# Fitting a minibinder to the side of a helix bundle

How does a small protein hold on to a surface where charged, polar and oily groups all sit side by side? That was the problem posed by our target, a bacterial four helix bundle protein. Its site mixed lysine, arginine and acidic side chains with amides and hydrophobic patches, and any polar group that gave up its water would need a partner in return.

Here is the target sequence: MGKFQDLKVWQRAKNLAVYIYRITGKGEFSKDYSLKDQIRKAAVSIPSNIAEGNDLSTNKQAVNYFYIARGSSAEVLTQAIISLEINYIGQDVYDHIENECSAISGMLNRLIGVRSKKITG

And here is the 70-residue minibinder we started from: SEEARIRAEAEALADEIAILHGPEIDENSFRASRLENQLRKGEGDPAEILRQLREVKERVLAKKAEREAQ

Modelled complex:
Amino acid sequence: MGKFQDLKVWQRAKNLAVYIYRITGKGEFSKDYSLKDQIRKAAVSIPSNIAEGNDLSTNKQAVNYFYIARGSSAEVLTQAIISLEINYIGQDVYDHIENECSAISGMLNRLIGVRSKKITG
Amino acid sequence: SEEARIRAEAEALADEIAILHGPEIDENSFRASRLENQLRKGEGDPAEILRQLREVKERVLAKKAEREAQ
């Protein structure tokens, strides 16, 4: 019964991906096709792997997908740091992205913990 | 403890606001993010953070109602 769409972590990750598309579609960021494409792909990967792990996987597979999602969150954060340092985004935008990545990673850690305890079978 | 209860309530409210607000780029998202980050780092007074998060929620709801009326 739990669709991945009901997960708070999926909802926040999906919102982050949309947010990334909006900020990379404007100003100097929109002109850097390489970085724009990379951060957009990383951002979309987060909710995609959460959905895959939640709905289609055994506990072992779910944990693997959640690890991939957490890695993509770190990738988004890295690219946001770069984007701040080259002045594509401001501090307020960066702080928001950093906060969302941290929140998502924390929730994924909890999901990994819960699912990992169930792998005994 | 009372502090642990306040922290749990503030954490839940921060999640609720993020989901309610969605991907909008505005002052409410920046303020909510700053408050949640403070809570995560153990900075500031949890009760004051909770009070300010309640203010952010009211502003998000008001803006959402305004947008839906248009």

Every structure here was computed, and every verdict on binding came from a prediction about the interface, never from a measurement.

In the starting model, the binder's first helix lay against target Lys8, Gln11 and Arg12. A loop crossed the target's surface from Asn15 to Ile23, and the second helix ran past target His96 and Asn99. In each round, a script changed the working design, meaning the best one so far, and the variant was compared with it.

## The loop and its flanks

We began with P23Y, upon which the complex was predicted to form much less readily. Binder Pro23 had rested on target Asn15, Val18 and Tyr19, with a backbone hydrogen bond to target Arg22. Of these, tyrosine kept only the contact with Asn15. Its large ring probably could not settle where the compact proline had, and the starting design stayed.

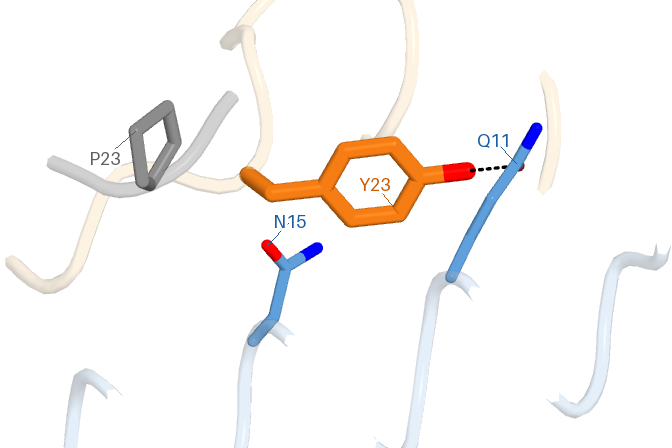
P23Y near target Gln11 and Asn15, with the old binder laid onto the new pose, the old side chain gray, the new one orange and target residues blue. Throughout, dashed lines are the polar contacts of just the one model drawn; the text counts only contacts that most of the models share.

The E24D/R34N variant's modelled grip on the target was tighter than before. Binder Asp24 made the same salt bridge to target Arg22 that glutamate had, and position 34, in the second helix, had no lasting target contact as either residue. Binder Ile25 newly touched target His96. Neither change could be credited alone, and both entered the working design.

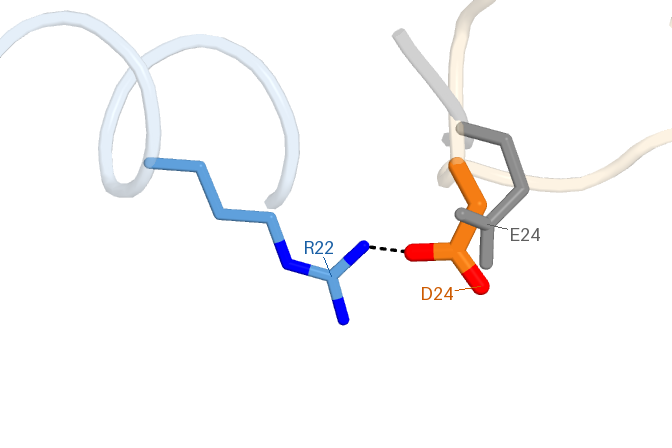
E24D beside target Arg22.

In the presence of A18L/P23Q, predicted binding appeared enhanced. Binder Leu18 lay against target Arg12, as alanine had, and added a backbone hydrogen bond to target Asn15. Binder Gln23 retained proline's packing on target Asn15 and Val18, while hydrogen bonding to Asn15 and, through backbone, to target Arg22.

Nearby, binder Asp15 gained a salt bridge to target Lys8, and binder Ile19 gained packing on Arg12 and a backbone bond to Asn15. These gains seemingly outweighed the lost packing of binder Ile25 on target His96 and binder Glu36 on target Asn99. We carried the pair forward.

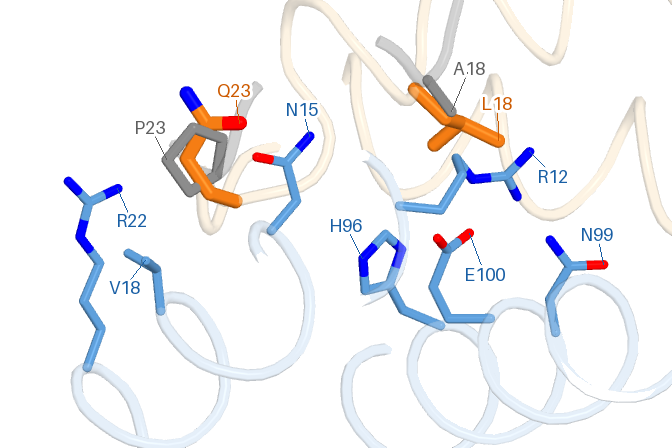
A18L/P23Q with target Arg12, Asn15, Val18 and Arg22 among the residues drawn.

## The helices around target Lys8, Arg12 and His96

Upon I19E/F30D, the complex was expected to form far less readily. Binder Ile19 had lain across target Lys8, Gln11 and Arg12, whose side chains offer stretches of hydrocarbon beneath their polar tips. Binder Phe30 had covered target Asp92, Val93 and His96. The variant had no reliable pose, so I can only infer that replacing both oily side chains with acids was costly.

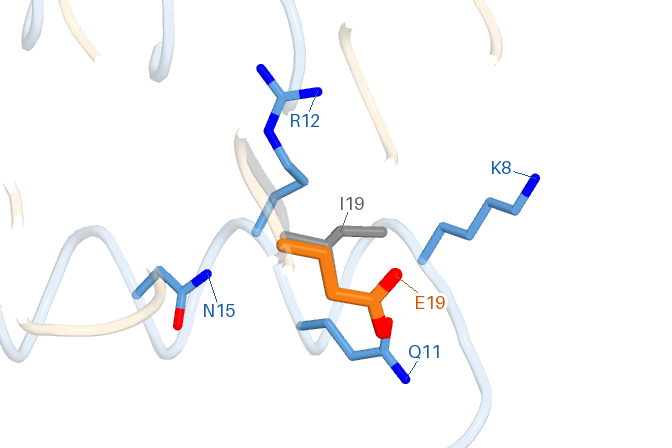
I19E laid onto the earlier design's pose, with target Lys8, Gln11, Arg12 and Asn15.

The grip computed for I19Q/E36S was much looser, again without a trustworthy placement. Glutamine made binder position 19 polar without charging it. Serine displaced binder Glu36, which had formed a salt bridge to target Arg12 and a hydrogen bond to target Asn99. Either substitution could have been responsible, and neither was kept.

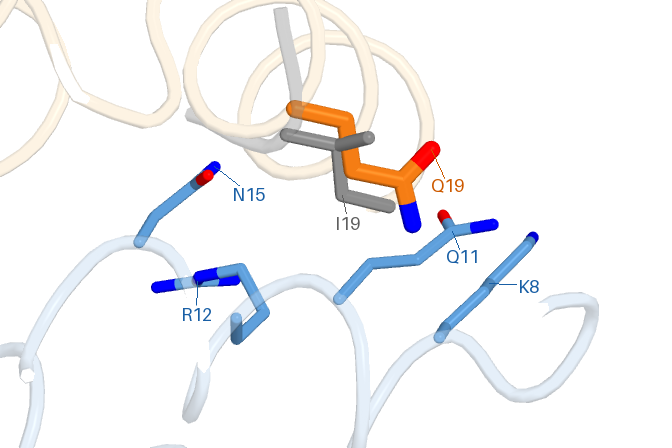
I19Q placed on the earlier design's pose, near target Lys8, Gln11, Arg12 and Asn15.

With S29V/E36Q present, predicted binding appeared sharply diminished. Binder Val29 packed against target His96, which serine had only grazed. Binder Gln36 hydrogen bonded to target Arg12 and Asn99, and no longer put a negative charge near target Glu100. But its link to Arg12 was no longer a salt bridge. Binder Asp15 also let go of target Lys8, and binder Arg40 lost its hydrogen bond to Asn99. Charge pairing may have been worth more than the repulsion relieved, though the valine could have contributed.

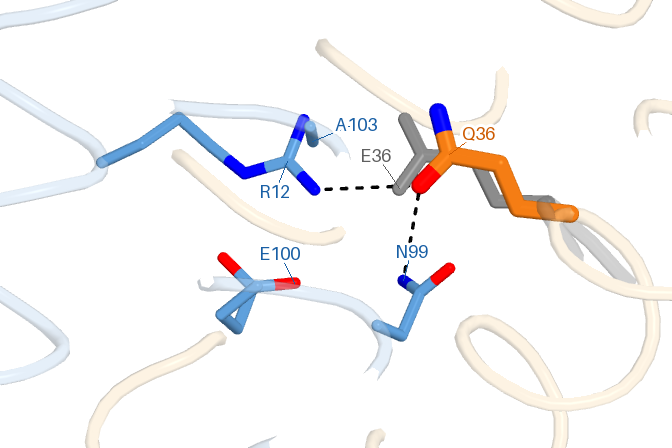
E36Q among target Arg12, Asn99, Glu100 and Ala103.

Upon D15E alone, the modelled complex formed less readily. Binder Asp15 had made salt bridges to target Lys8 and Arg12; glutamate kept the one to Arg12 but merely leaned on Lys8. Backbone hydrogen bonds from binder Ile19 to target Asn15 and from binder Gly22 to target His96 disappeared, as did binder Gln23's packing on Asn15. The charge was identical, so one extra methylene apparently upset the fit. We kept aspartate.

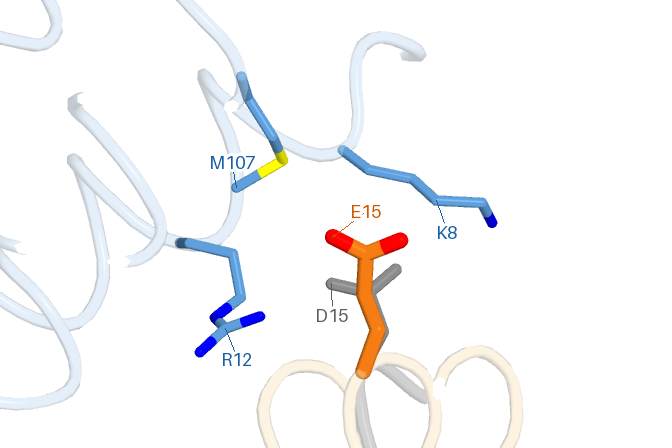
D15E with target Lys8, Arg12 and Met107.

The I19D/E36N variant's predicted grip was far looser than before. Binder Asp19 formed salt bridges to target Lys8 and Arg12, but of isoleucine's packing it preserved only that on Lys8. Binder Asn36 held target Asn99 and lost Arg12. The second helix found new hydrogen bonds to target Asp95, while binder Leu18 and Gly22 lost their contacts. Notice that attractive new charge pairs did not guarantee a better interface overall.

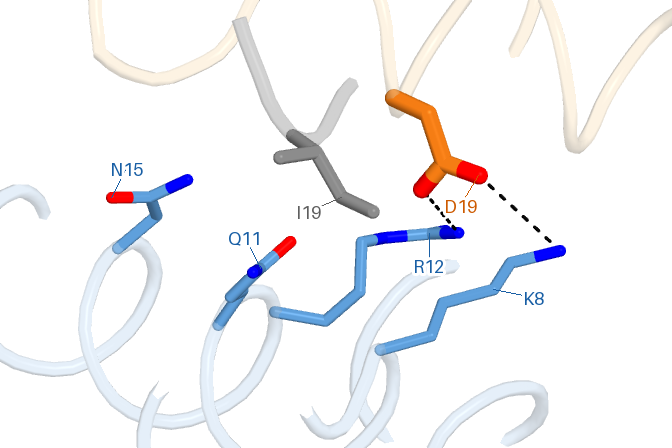
I19D facing target Lys8, Gln11, Arg12 and Asn15.

In the presence of D15S/F30L, computed binding appeared greatly diminished. Binder Ser15 offered target Arg12 a hydrogen bond in place of aspartate's salt bridges. Binder Leu30 still touched target Asp92, but missed Val93 and His96, which the phenyl ring had covered. Both sites had thinned out, so the blame could not be divided, and the working design stood.

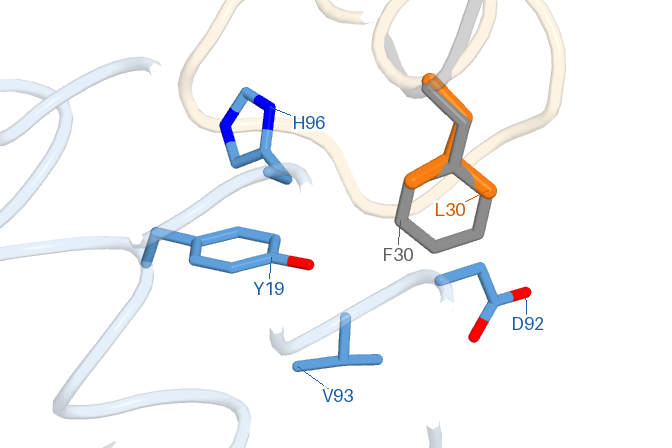
F30L with target Tyr19, Asp92, Val93 and His96.

## The loop at target Arg22

Upon D24E, the complex was predicted to form more readily. Binder position 24 paired with target Arg22 before and after, and binder Ser29 gained a backbone hydrogen bond to target His96. Perhaps the longer acid let the loop sit more comfortably, and Glu24 joined the working design. This restored the starting residue, so the earlier gain from E24D/R34N may have come from Asn34, or the preference may have shifted once Leu18 and Gln23 arrived.

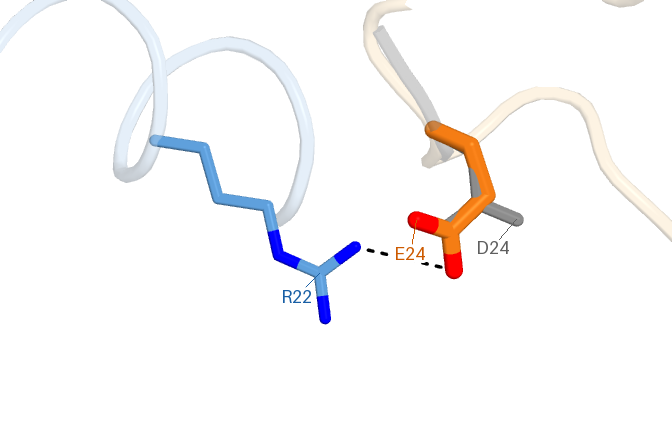
D24E next to target Arg22.

## Packing along the two helices

The L18Y/I19L variant's expected grip was much looser, and no dependable pose emerged. Binder Leu18 and Ile19 had both packed on target Arg12 and made backbone bonds to target Asn15. Tyrosine added bulk, while leucine kept isoleucine's size and moved its branch point. Shape plausibly mattered here as well as oiliness, though I cannot say at which position.

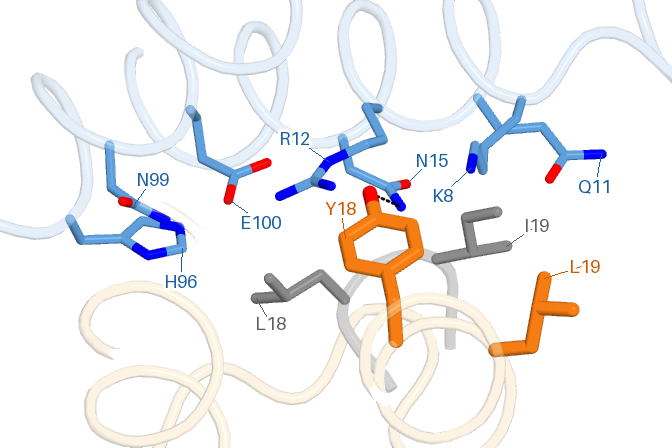
L18Y/I19L with target Lys8, Gln11, Arg12, Asn15, His96, Asn99 and Glu100.

With I19T/N37Y in place, predicted binding appeared far weaker. Threonine kept the branching of binder Ile19 but offered less hydrocarbon to target Lys8, Gln11 and Arg12. Tyrosine put a large ring where binder Asn37 had made a backbone hydrogen bond to target Asn99. The variant could not be placed with confidence, leaving lost packing and crowding as guesses.

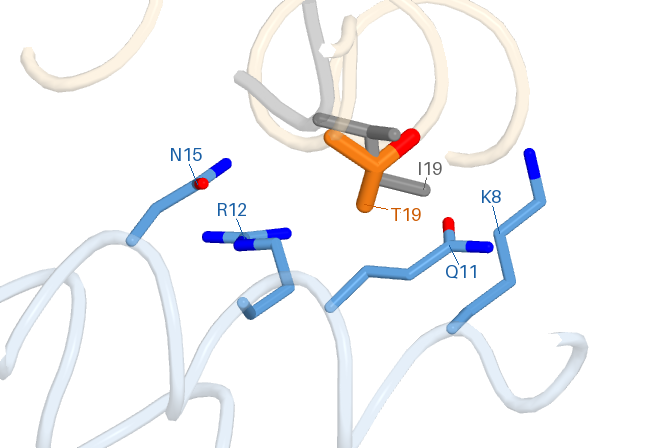
I19T near target Lys8, Gln11, Arg12 and Asn15.

Upon F30A/N37D, the modelled complex formed much less readily, and its arrangement was uncertain. Alanine removed the binder's ring from target Asp92, Val93 and His96. Aspartate added negative charge at binder position 37, beside target Asn99 on an already acidic helix. Both were plausible liabilities, and we left both behind.

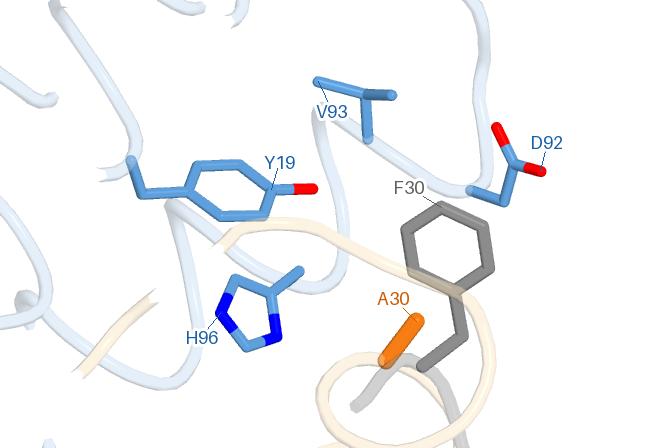
F30A laid onto the earlier design's pose, with target Tyr19, Asp92, Val93 and His96.

## The turn and the contacts at target Asn99

The predicted grip of G22Q/R40V was far looser than before. Binder Gly22, in the loop, had made a backbone hydrogen bond to target His96, and binder Arg40 had hydrogen bonded to target Asn99. Glycine can adopt backbone angles that strain other residues, and valine's side chain cannot hydrogen bond. With no convincing pose, either explanation remained open.

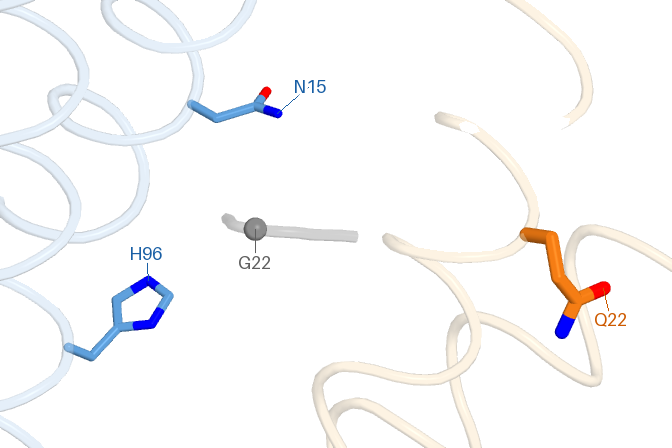
G22Q set onto the earlier design's pose, near target Asn15 and His96.

In the presence of G22Q/I25L, modelled binding appeared strongly diminished. Binder Gln22 had no persistent contact to replace glycine's bond to target His96. Binder Leu25 still packed on target Tyr19 and Ile23, but lost the contact isoleucine had by then made with target Arg22. Binder Glu24's salt bridge and Ser29's backbone bond went too, suggesting that the pair had disturbed the whole loop.

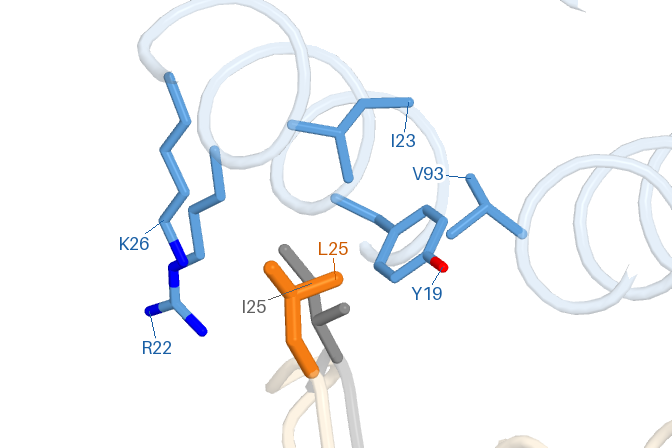
I25L with target Tyr19, Arg22, Ile23, Lys26 and Val93.

Upon E36I, the complex was computed to form far less readily, with no credible pose. Here the effect belonged to one change. Isoleucine could supply neither binder Glu36's salt bridge to target Arg12 nor its hydrogen bond to target Asn99. I inferred that the acid was valuable despite neighbouring target Glu100, which fitted the earlier variants carrying serine, glutamine or asparagine there.

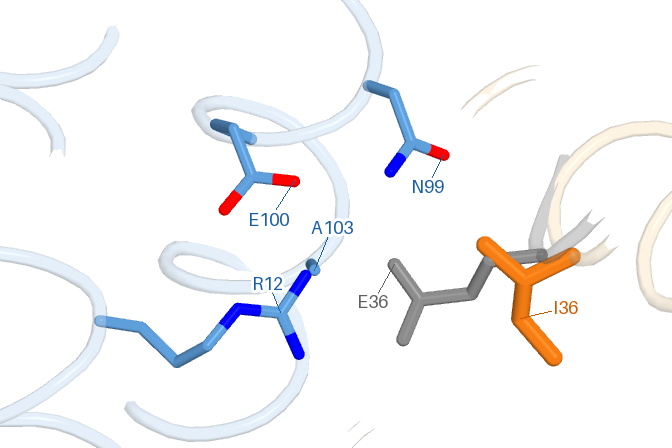
E36I laid onto the earlier design's pose, with target Arg12, Asn99, Glu100 and Ala103.

## The region around target Arg12

The D15W/E36K variant's grip was predicted to be much looser. Binder Asp15 and Glu36 had both paired with target Arg12, one from each helix. Tryptophan brought neutral bulk, and lysine reversed the charge. Lysine might have suited target Glu100, but it would probably repel Arg12, and no reliable arrangement was found.

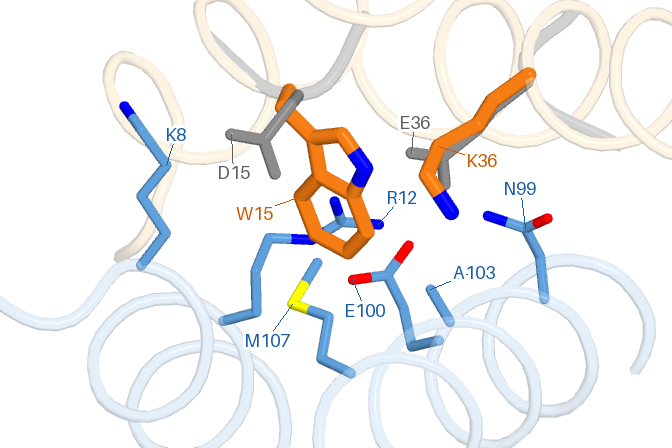
D15W/E36K placed on the earlier design's pose, with target Lys8, Arg12, Asn99, Glu100, Ala103 and Met107.

In the presence of D15E/G22Q, computed binding appeared greatly diminished, and the pose was unresolved. The changes lengthened the binder's acid at target Lys8 and Arg12 and replaced its glycine at target His96. Since D15E alone had cost less, G22Q probably added to the damage, although that earlier comparison used a slightly different working design.

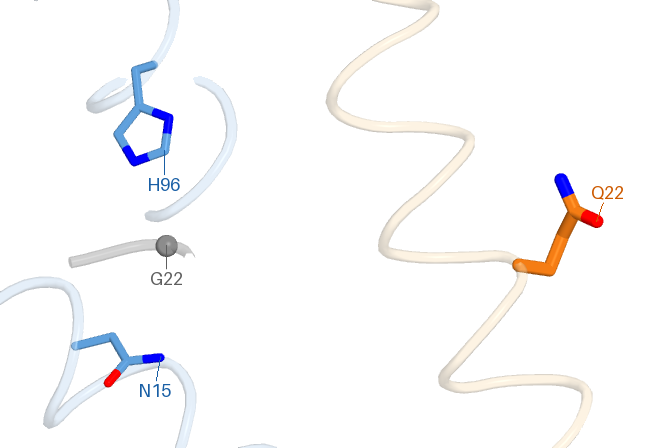
G22Q laid onto the earlier design's pose, beside target Asn15 and His96.

## What this target wants

The best design was the one reached with D24E, and it differed from the start by A18L/P23Q/R34N. It was predicted to bind far better than the starting design, with a confidently modelled interface.

Here is its sequence: SEEARIRAEAEALADEILILHGQEIDENSFRASNLENQLRKGEGDPAEILRQLREVKERVLAKKAEREAQ

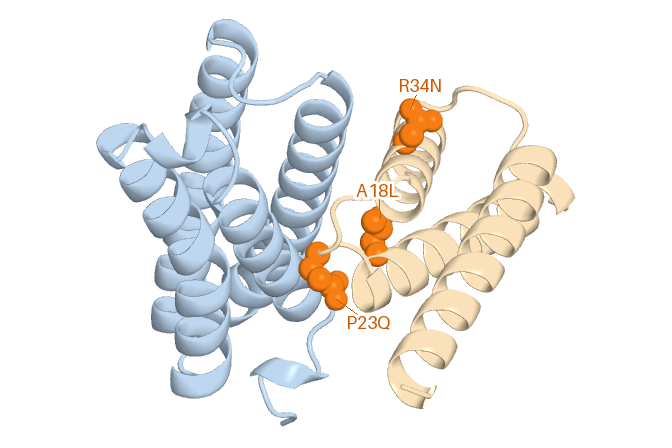
The final complex, with the target pale blue, the binder pale orange and the side chains that differ from the start as orange spheres.

The predictions favored acids from both binder helices converging on target Arg12: a short Asp15 that also reached target Lys8, and Glu36, which also bonded to target Asn99. Alongside, they favored hydrophobic Leu18 and Ile19 against the target's long side chains. Every variant replacing Ile19 fared much worse, though each carried a second change.

In the binder's loop, they favored a flexible Gly22, an amide-bearing Gln23 by target Asn15 and Val18, an acidic Glu24 for target Arg22, and Ile25 on target Tyr19 and Ile23. On the binder's second helix, the favored design laid aromatic Phe30 over target Asp92, Val93 and His96, while polar Ser29, Ser33, Asn37 and Arg40 hydrogen bonded around target His96 and Asn99.

The clearest things to avoid, each tested alone, were tyrosine at binder position 23, isoleucine at 36 and, less severely, glutamate at 15. Paired changes also argued against making position 19 polar, shrinking the ring at 30 or giving up the glycine at 22.